# Minibinder design against SixA

The target was SixA, a phosphohistidine phosphatase from Gammaproteobacteria.

Target sequence: MRLWILRHGQAAARAASDAERPLTTAGEAEVRAMSALLGGQPLDGILASPYLRAQQTAALMRSALNFTQDVGTAPWLTPDDEPGDVLRFLSERTEKNLLLVSHQPLVSQLISLLVEGNRTAHYPMPTAALACIDLDFVAAGLGNLAALSVPADLSR

Starting minibinder, 63 residues: SEEEILRELVEEVKDPEVEILFNAYVRAKREKEESGGAGSEKLERVIDKLVEHLMQAIAEQLQ

In silico complex, binder last:
Amino acid sequence: MRLWILRHGQAAARAASDAERPLTTAGEAEVRAMSALLGGQPLDGILASPYLRAQQTAALMRSALNFTQDVGTAPWLTPDDEPGDVLRFLSERTEKNLLLVSHQPLVSQLISLLVEGNRTAHYPMPTAALACIDLDFVAAGLGNLAALSVPADLSR
Amino acid sequence: SEEEILRELVEEVKDPEVEILFNAYVRAKREKEESGGAGSEKLERVIDKLVEHLMQAIAEQLQ
Repeated sequence: MRLWILRHGQAAARAASDAERPLTTAGEAEVRAMSALLGGQPLDGILASPYLRAQQTAALMRSALNFTQDVGTAPWLTPDDEPGDVLRFLSERTEKNLLLVSHQPLVSQLISLLVEGNRTAHYPMPTAALACIDLDFVAAGLGNLAALSVPADLSR
Repeated sequence: SEEEILRELVEEVKDPEVEILFNAYVRAKREKEESGGAGSEKLERVIDKLVEHLMQAIAEQLQ
């Protein structure tokens, strides 16, 4: 499996609820810029948290990549979910190339779990950060971090 | 056998992340057997890594 982990773009500070906070214009621009890193890469699925900002991020990625399948909603990708549960759901997946759109602190904890087998490593995941992890088998500590890219890297 | 010992420890620990590691270990061994040894060097390295992580994860749960 090649697993792409994307944190949602910058979101508005306020909304009717936290789950309804939309992307800002800057957040949309971040996500569009980062989509280029997946350009020409194989992709078999996009799964996103039910939160509006994650759904909007996934929709922008889908559009930019001309991905024809619907974005799947994964209720186990919210900010407060456990990386161990994400690992369990991923271990049941069959996609060879999968994009997850989720939130901090979950995304950094998930990278730590997959790559190092623990939850203690610090992986910086600013908004729209994109990690690429290669896994021959989906299990804790079996991941190889192939790339970790952030929007700031693209302004160089 | 190594697999039988690890299975008993995994059943005692009852931890989902340990179970995922053990299931990956069993699957990797089956793939090695089914390959008839072709490409087995990579699978052997993966199996060794799985045993290492599995033993570490089991040790962390025993207390």

The site combined a target loop, D136 to L142, with a neighbouring patch that included L87, R88 and R119. Binder helix 2 spanned both parts, while helix 3 lay along the loop. All structures and binding effects here were predicted by a model, and experiments might show something different. Each variant was built on the baseline, the best design up to that point.

## Helix 2 and the target's loop

The first variant combined I20V and H53W. Binder I20 had rested against target L87, R88 and A139, while H53, on helix 3, had touched target G141 and hydrogen-bonded to its backbone. With these replacements, the binder was predicted to grip the target far worse. No reliable bound structure emerged, so the loss could not be traced to either change.

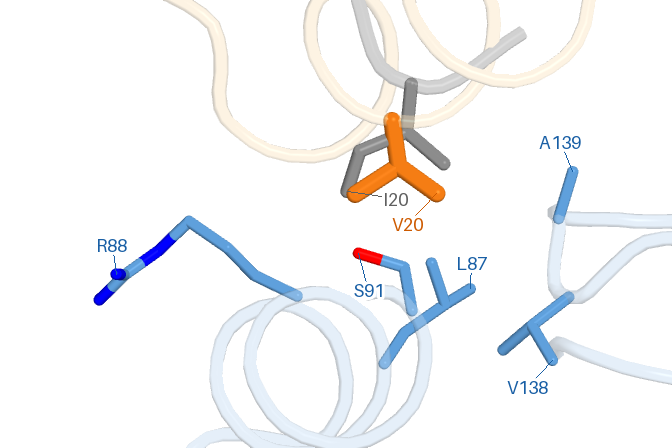
I20V near target L87, R88 and A139, with the old side chain gray, the new one orange and target residues blue. Each close-up shows one of several predicted models, with close polar atoms joined by dashes; the text counts only contacts that most of the models share.

I20V was next paired with N23D, at a helix 2 position that had no steady contact with the target. In this variant, the binder's modelled hold was much weaker. Its placement was uncertain, leaving the effects of the shorter side chain and the added negative charge unresolved.

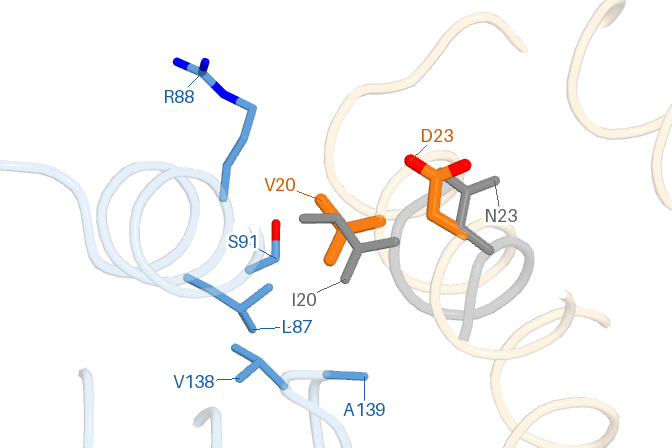
The I20V and N23D variant, with target L87, R88, S91 and A139.

L21F put an aromatic ring where the binder's leucine had lain against target A139. The variant's predicted affinity was far lower than the baseline's. Its contacts could not be established, but a bulky, rigid ring may have fitted poorly so close to the loop.

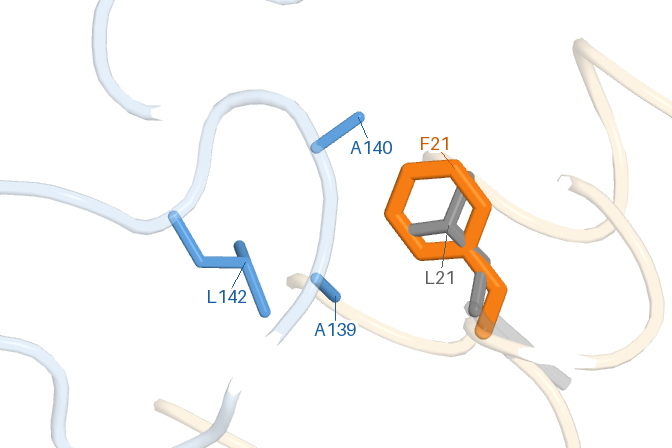
L21F beside target A139, A140 and L142.

I20V and L21K changed neighbouring binder residues that had both touched target A139. Introducing them was predicted to lower binding. V20 met target R88 and S91 but not L87 or A139, K21 only grazed target A139 and A140, and binder A24 lost contact with target F137. Helix 2 seemed to sit more loosely on the loop, though neither replacement could be singled out.

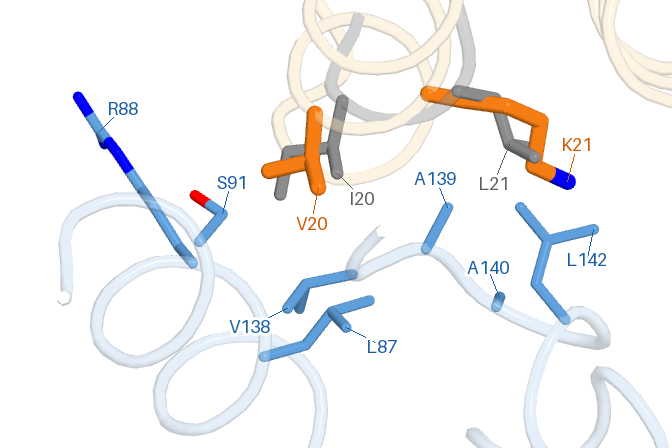
I20V and L21K with target L87, R88, S91, A139 and A140.

L21Y and R27K altered the binder's contacts with target A139 and F137, respectively. The computed effect on affinity was strongly detrimental, and no dependable binding arrangement was found. The result echoed L21F and fitted the idea that a ring at position 21 was unwelcome, although R27K may also have contributed.

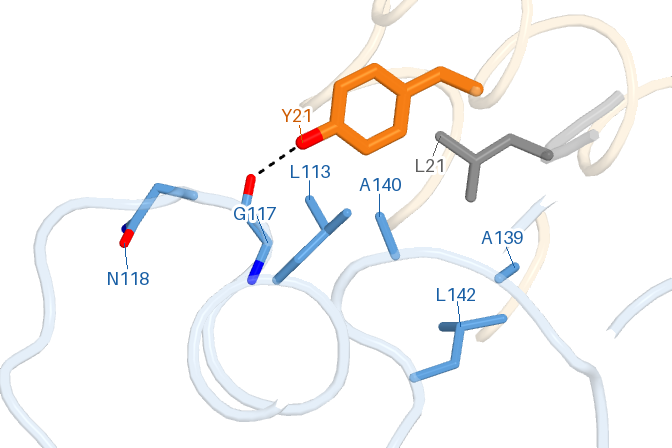
L21Y among target L113, G117, A139, A140 and L142.

A28L enlarged a binder alanine that had sat against target F137. It yielded a binder expected to grip much less firmly than the baseline. The model could not settle on a complex; plausibly, leucine needed more room than the phenylalanine ring left available.

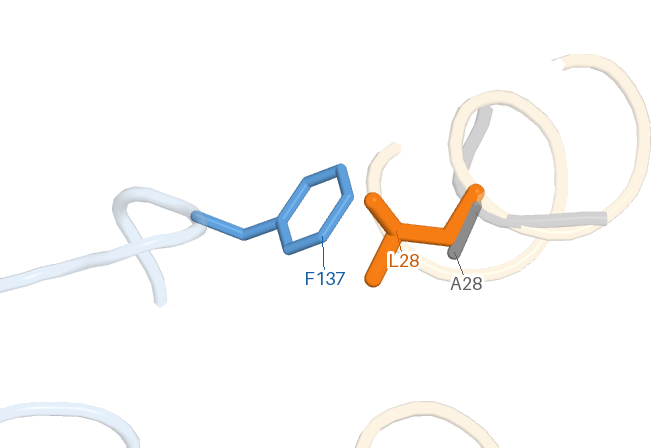
A28L beside target F137, with the variant laid onto the earlier design's pose.

L21D placed an acidic side chain at the binder's contact with target A139. With L21D, the predicted grip was far worse. No trustworthy contacts were available to explain this, but a carboxylate is costly to remove from water, and this stretch of the loop offered no positive side chain in return.

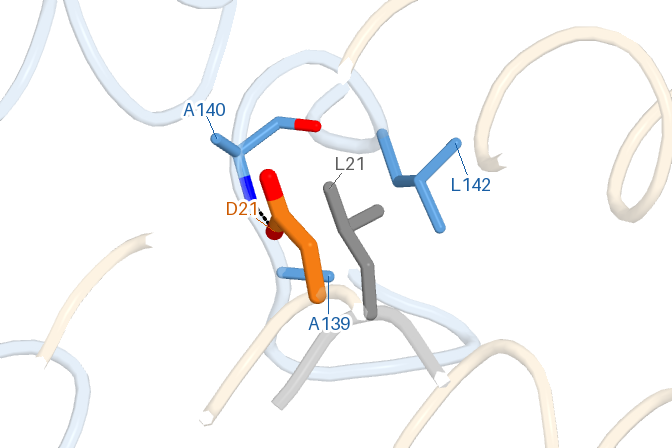
L21D next to target A139, A140 and L142.

E31M exchanged a binder glutamate that had leaned on target F137 for methionine. In the E31M variant, the computed hold was weaker, and the bound position was unclear. Methionine often pairs well with aromatic rings, but extra hydrophobicity was apparently not enough here.

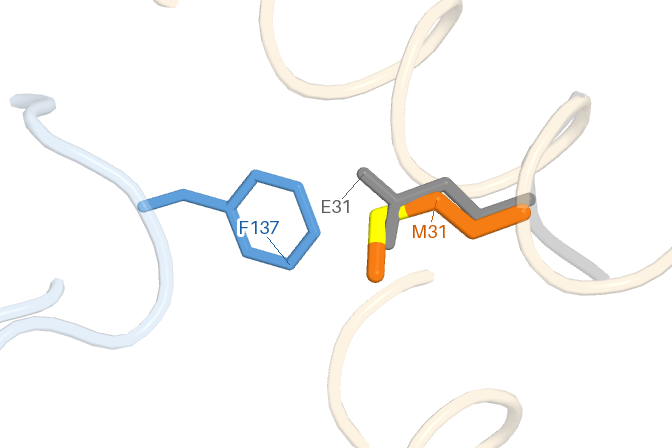
E31M alongside target F137.

I20V and R27F shortened the binder side chain facing target L87, R88 and A139 and replaced the arginine lying against target F137. Modelled affinity fell far below the baseline's. Without a credible complex, there was no evidence that the phenylalanines stacked, and the cause remained open. The starting design was still the baseline.

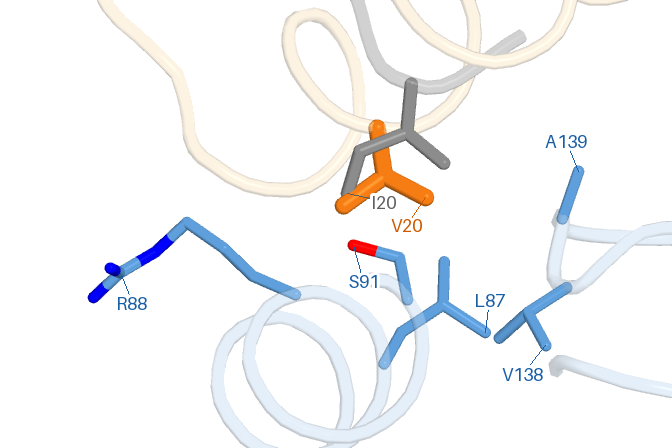
I20V with target L87, R88, S91, V138 and A139.

## Helices 2 and 3 along target D136 to L142

V46I added a carbon to a helix 3 side chain that had touched target F137. Introducing it was predicted to raise binding. I46 kept that contact and also reached target D136, while binder K49 traded its contact with target L142 for a hydrogen bond to the G141 backbone. Isoleucine probably filled the space along the loop better while retaining valine's branched shape. V46I was carried forward.

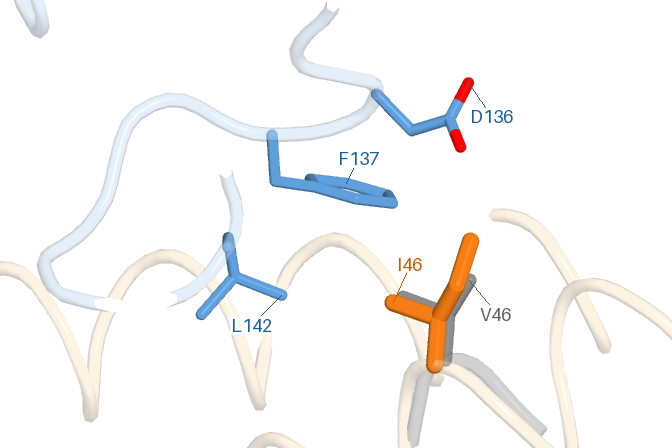
V46I against target D136, F137 and L142.

On this baseline, L21V and E31F replaced the binder residues that had met target A139 and F137, respectively. Their expected effect on affinity was severely detrimental. The binder could not be placed with confidence. Valine's modest helix preference or the loss of E31 might have mattered, but the pairing did not separate them.

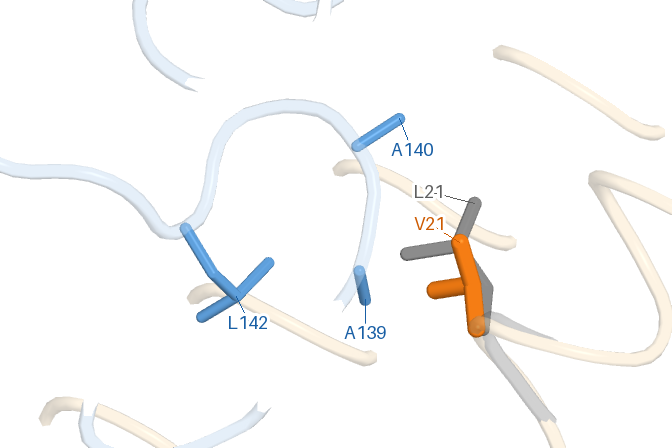
L21V near target A139, A140 and L142, with the variant laid onto the earlier design's pose.

I20L moved the branch point of the binder side chain facing target L87, R88 and A139, and A28L again added bulk beside target F137. The pair yielded a binder predicted to grip far less firmly. No clear bound structure was obtained. Since A28L had already been damaging alone, this said little about leucine at position 20.

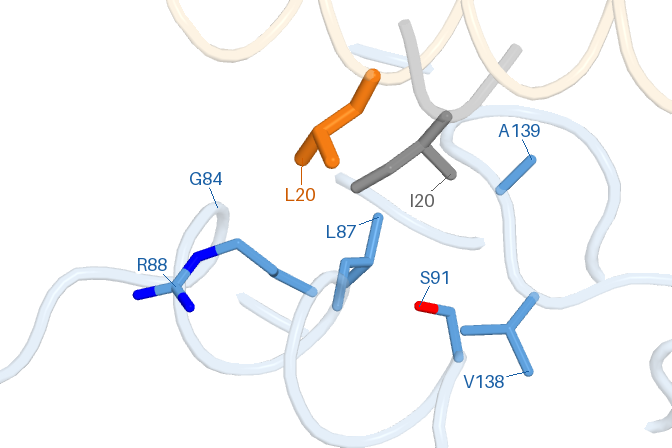
I20L among target G84, L87, R88, S91 and A139.

L21N and H53W changed the binder leucine on target A139 and the histidine on target G141. With both, the binder gripped the target far better in the model. N21 touched target A139 and A140 and hydrogen-bonded to the A140 backbone. W53 lay against target A140 and hydrogen-bonded to the backbone of G117. Binder I46 and K49 gained contact with target L142, while I20 lost target A139 and K49 gave up its bond to target G141.

A small neutral amide can satisfy an exposed backbone group without burying a charge, and tryptophan offers both a broad face and a hydrogen-bond donor. These properties probably suited the two target loops. Neither replacement was tested alone, and H53W had fared badly alongside I20V, so the credit belonged to the pair. Both joined V46I in the baseline.

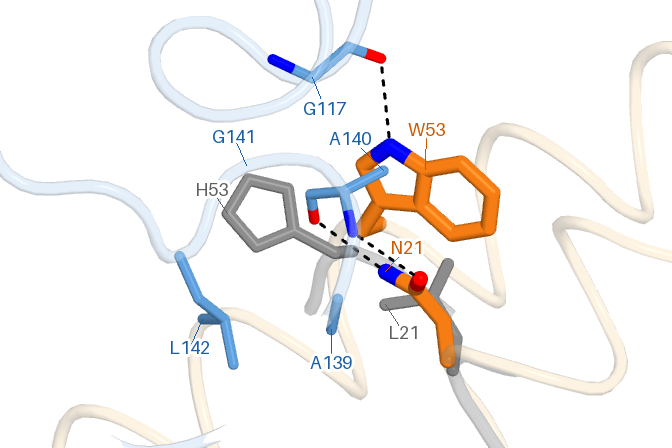
L21N and H53W with target G117, A139, A140, G141 and L142.

## Around target F137

L43R and I46H made two helix 3 positions more polar. Binder L43 had touched target F137, and I46 had touched target D136, F137 and L142. In this variant, the predicted hold was weaker. R43 made no lasting contact, and H46 kept target D136 and L142 but lost F137. Removing nonpolar cover from that ring was the likely cost, and the baseline was retained.

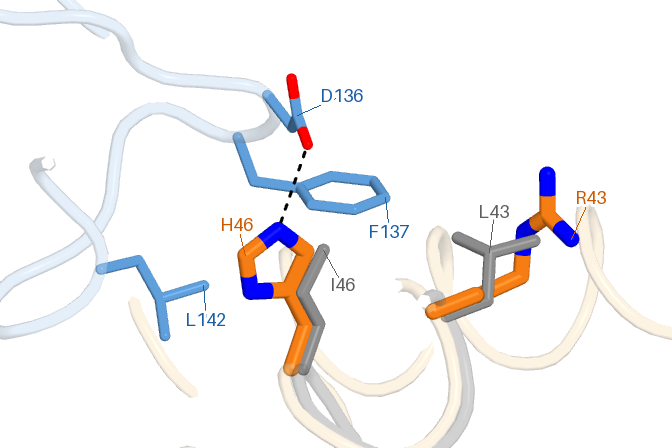
L43R and I46H around target D136, F137 and L142.

A28L was then tried alone on this baseline, where the binder's alanine still adjoined target F137. The variant's computed affinity was far lower. L28 did touch F137, but binder L43 and I46 both lost that ring, and I46 also lost target D136. Contacts gained by binder E17, I20 and K49, with target L113, A139 and G141 respectively, did not compensate. The larger side chain seemed to wedge F137 away from helix 3, consistent with both earlier A28L results.

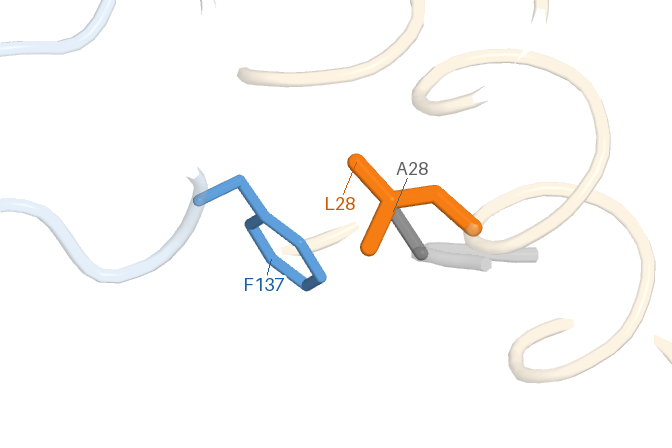
A28L next to target F137.

## The target helix bearing L87, R88 and S91

V10A shortened a binder helix 1 residue with no steady target contact, and I20V trimmed the side chain resting on target L87, R88 and S91. Introducing them was predicted to leave binding about the same. V20 kept those partners, and binder E17 gained contact with target L87 and L113. Valine therefore appeared tolerable in this setting, which cautioned against blaming it alone for the earlier losses. Neither replacement was carried forward.

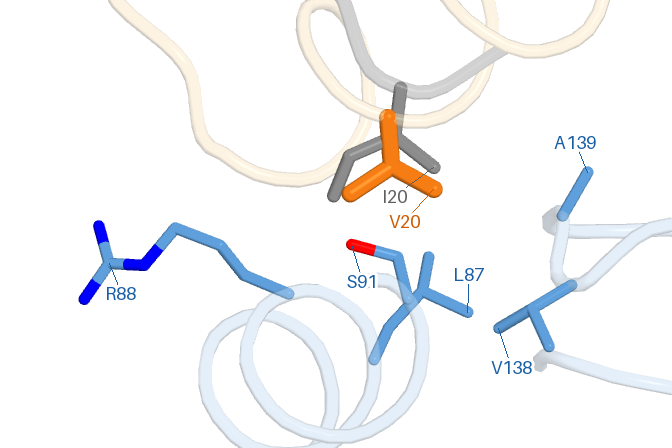
I20V facing target L87, R88 and S91.

## The whole interface

The best design carried L21N, V46I and H53W. It was predicted to bind far better than the starting design, with a confidently modelled interface.

Final sequence: SEEEILRELVEEVKDPEVEINFNAYVRAKREKEESGGAGSEKLERIIDKLVEWLMQAIAEQLQ

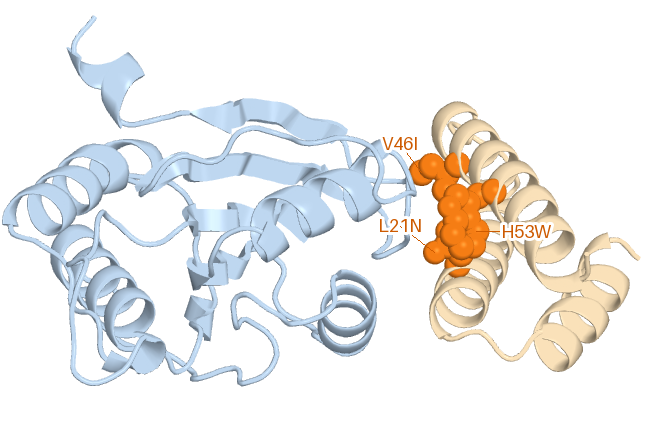
The final complex, with the target pale blue, the binder pale orange and the side chains changed by L21N, V46I and H53W as orange spheres.

The predictions favored a binder that enclosed target F137 between two helices. R27, a small A28 and E31 lined the helix 2 side, and aliphatic L43 and I46 lined the helix 3 side, with isoleucine preferred over valine at 46. Further along the loop, they favored a neutral amide at binder position 21 together with tryptophan at 53, hydrogen-bonding to the backbones of target A140 and G117.

A branched nonpolar residue at binder position 20 covered target L87, R88 and S91. Binder K49 and L50 covered target L142, and salt bridges joined binder E17 to target R119 and binder K42 to target D136, although these four binder positions were never varied.

The predictions most clearly disfavored leucine at binder position 28 and phenylalanine or aspartate at 21. Methionine at 31 and the polar pair of arginine at 43 and histidine at 46 carried smaller predicted costs. Tyrosine, lysine or valine at 21, lysine or phenylalanine at 27, and phenylalanine at 31 also fared poorly, but only appeared in combinations. Overall, the model favored a close fit around target F137 and well-placed backbone hydrogen bonds over simply adding hydrophobic bulk.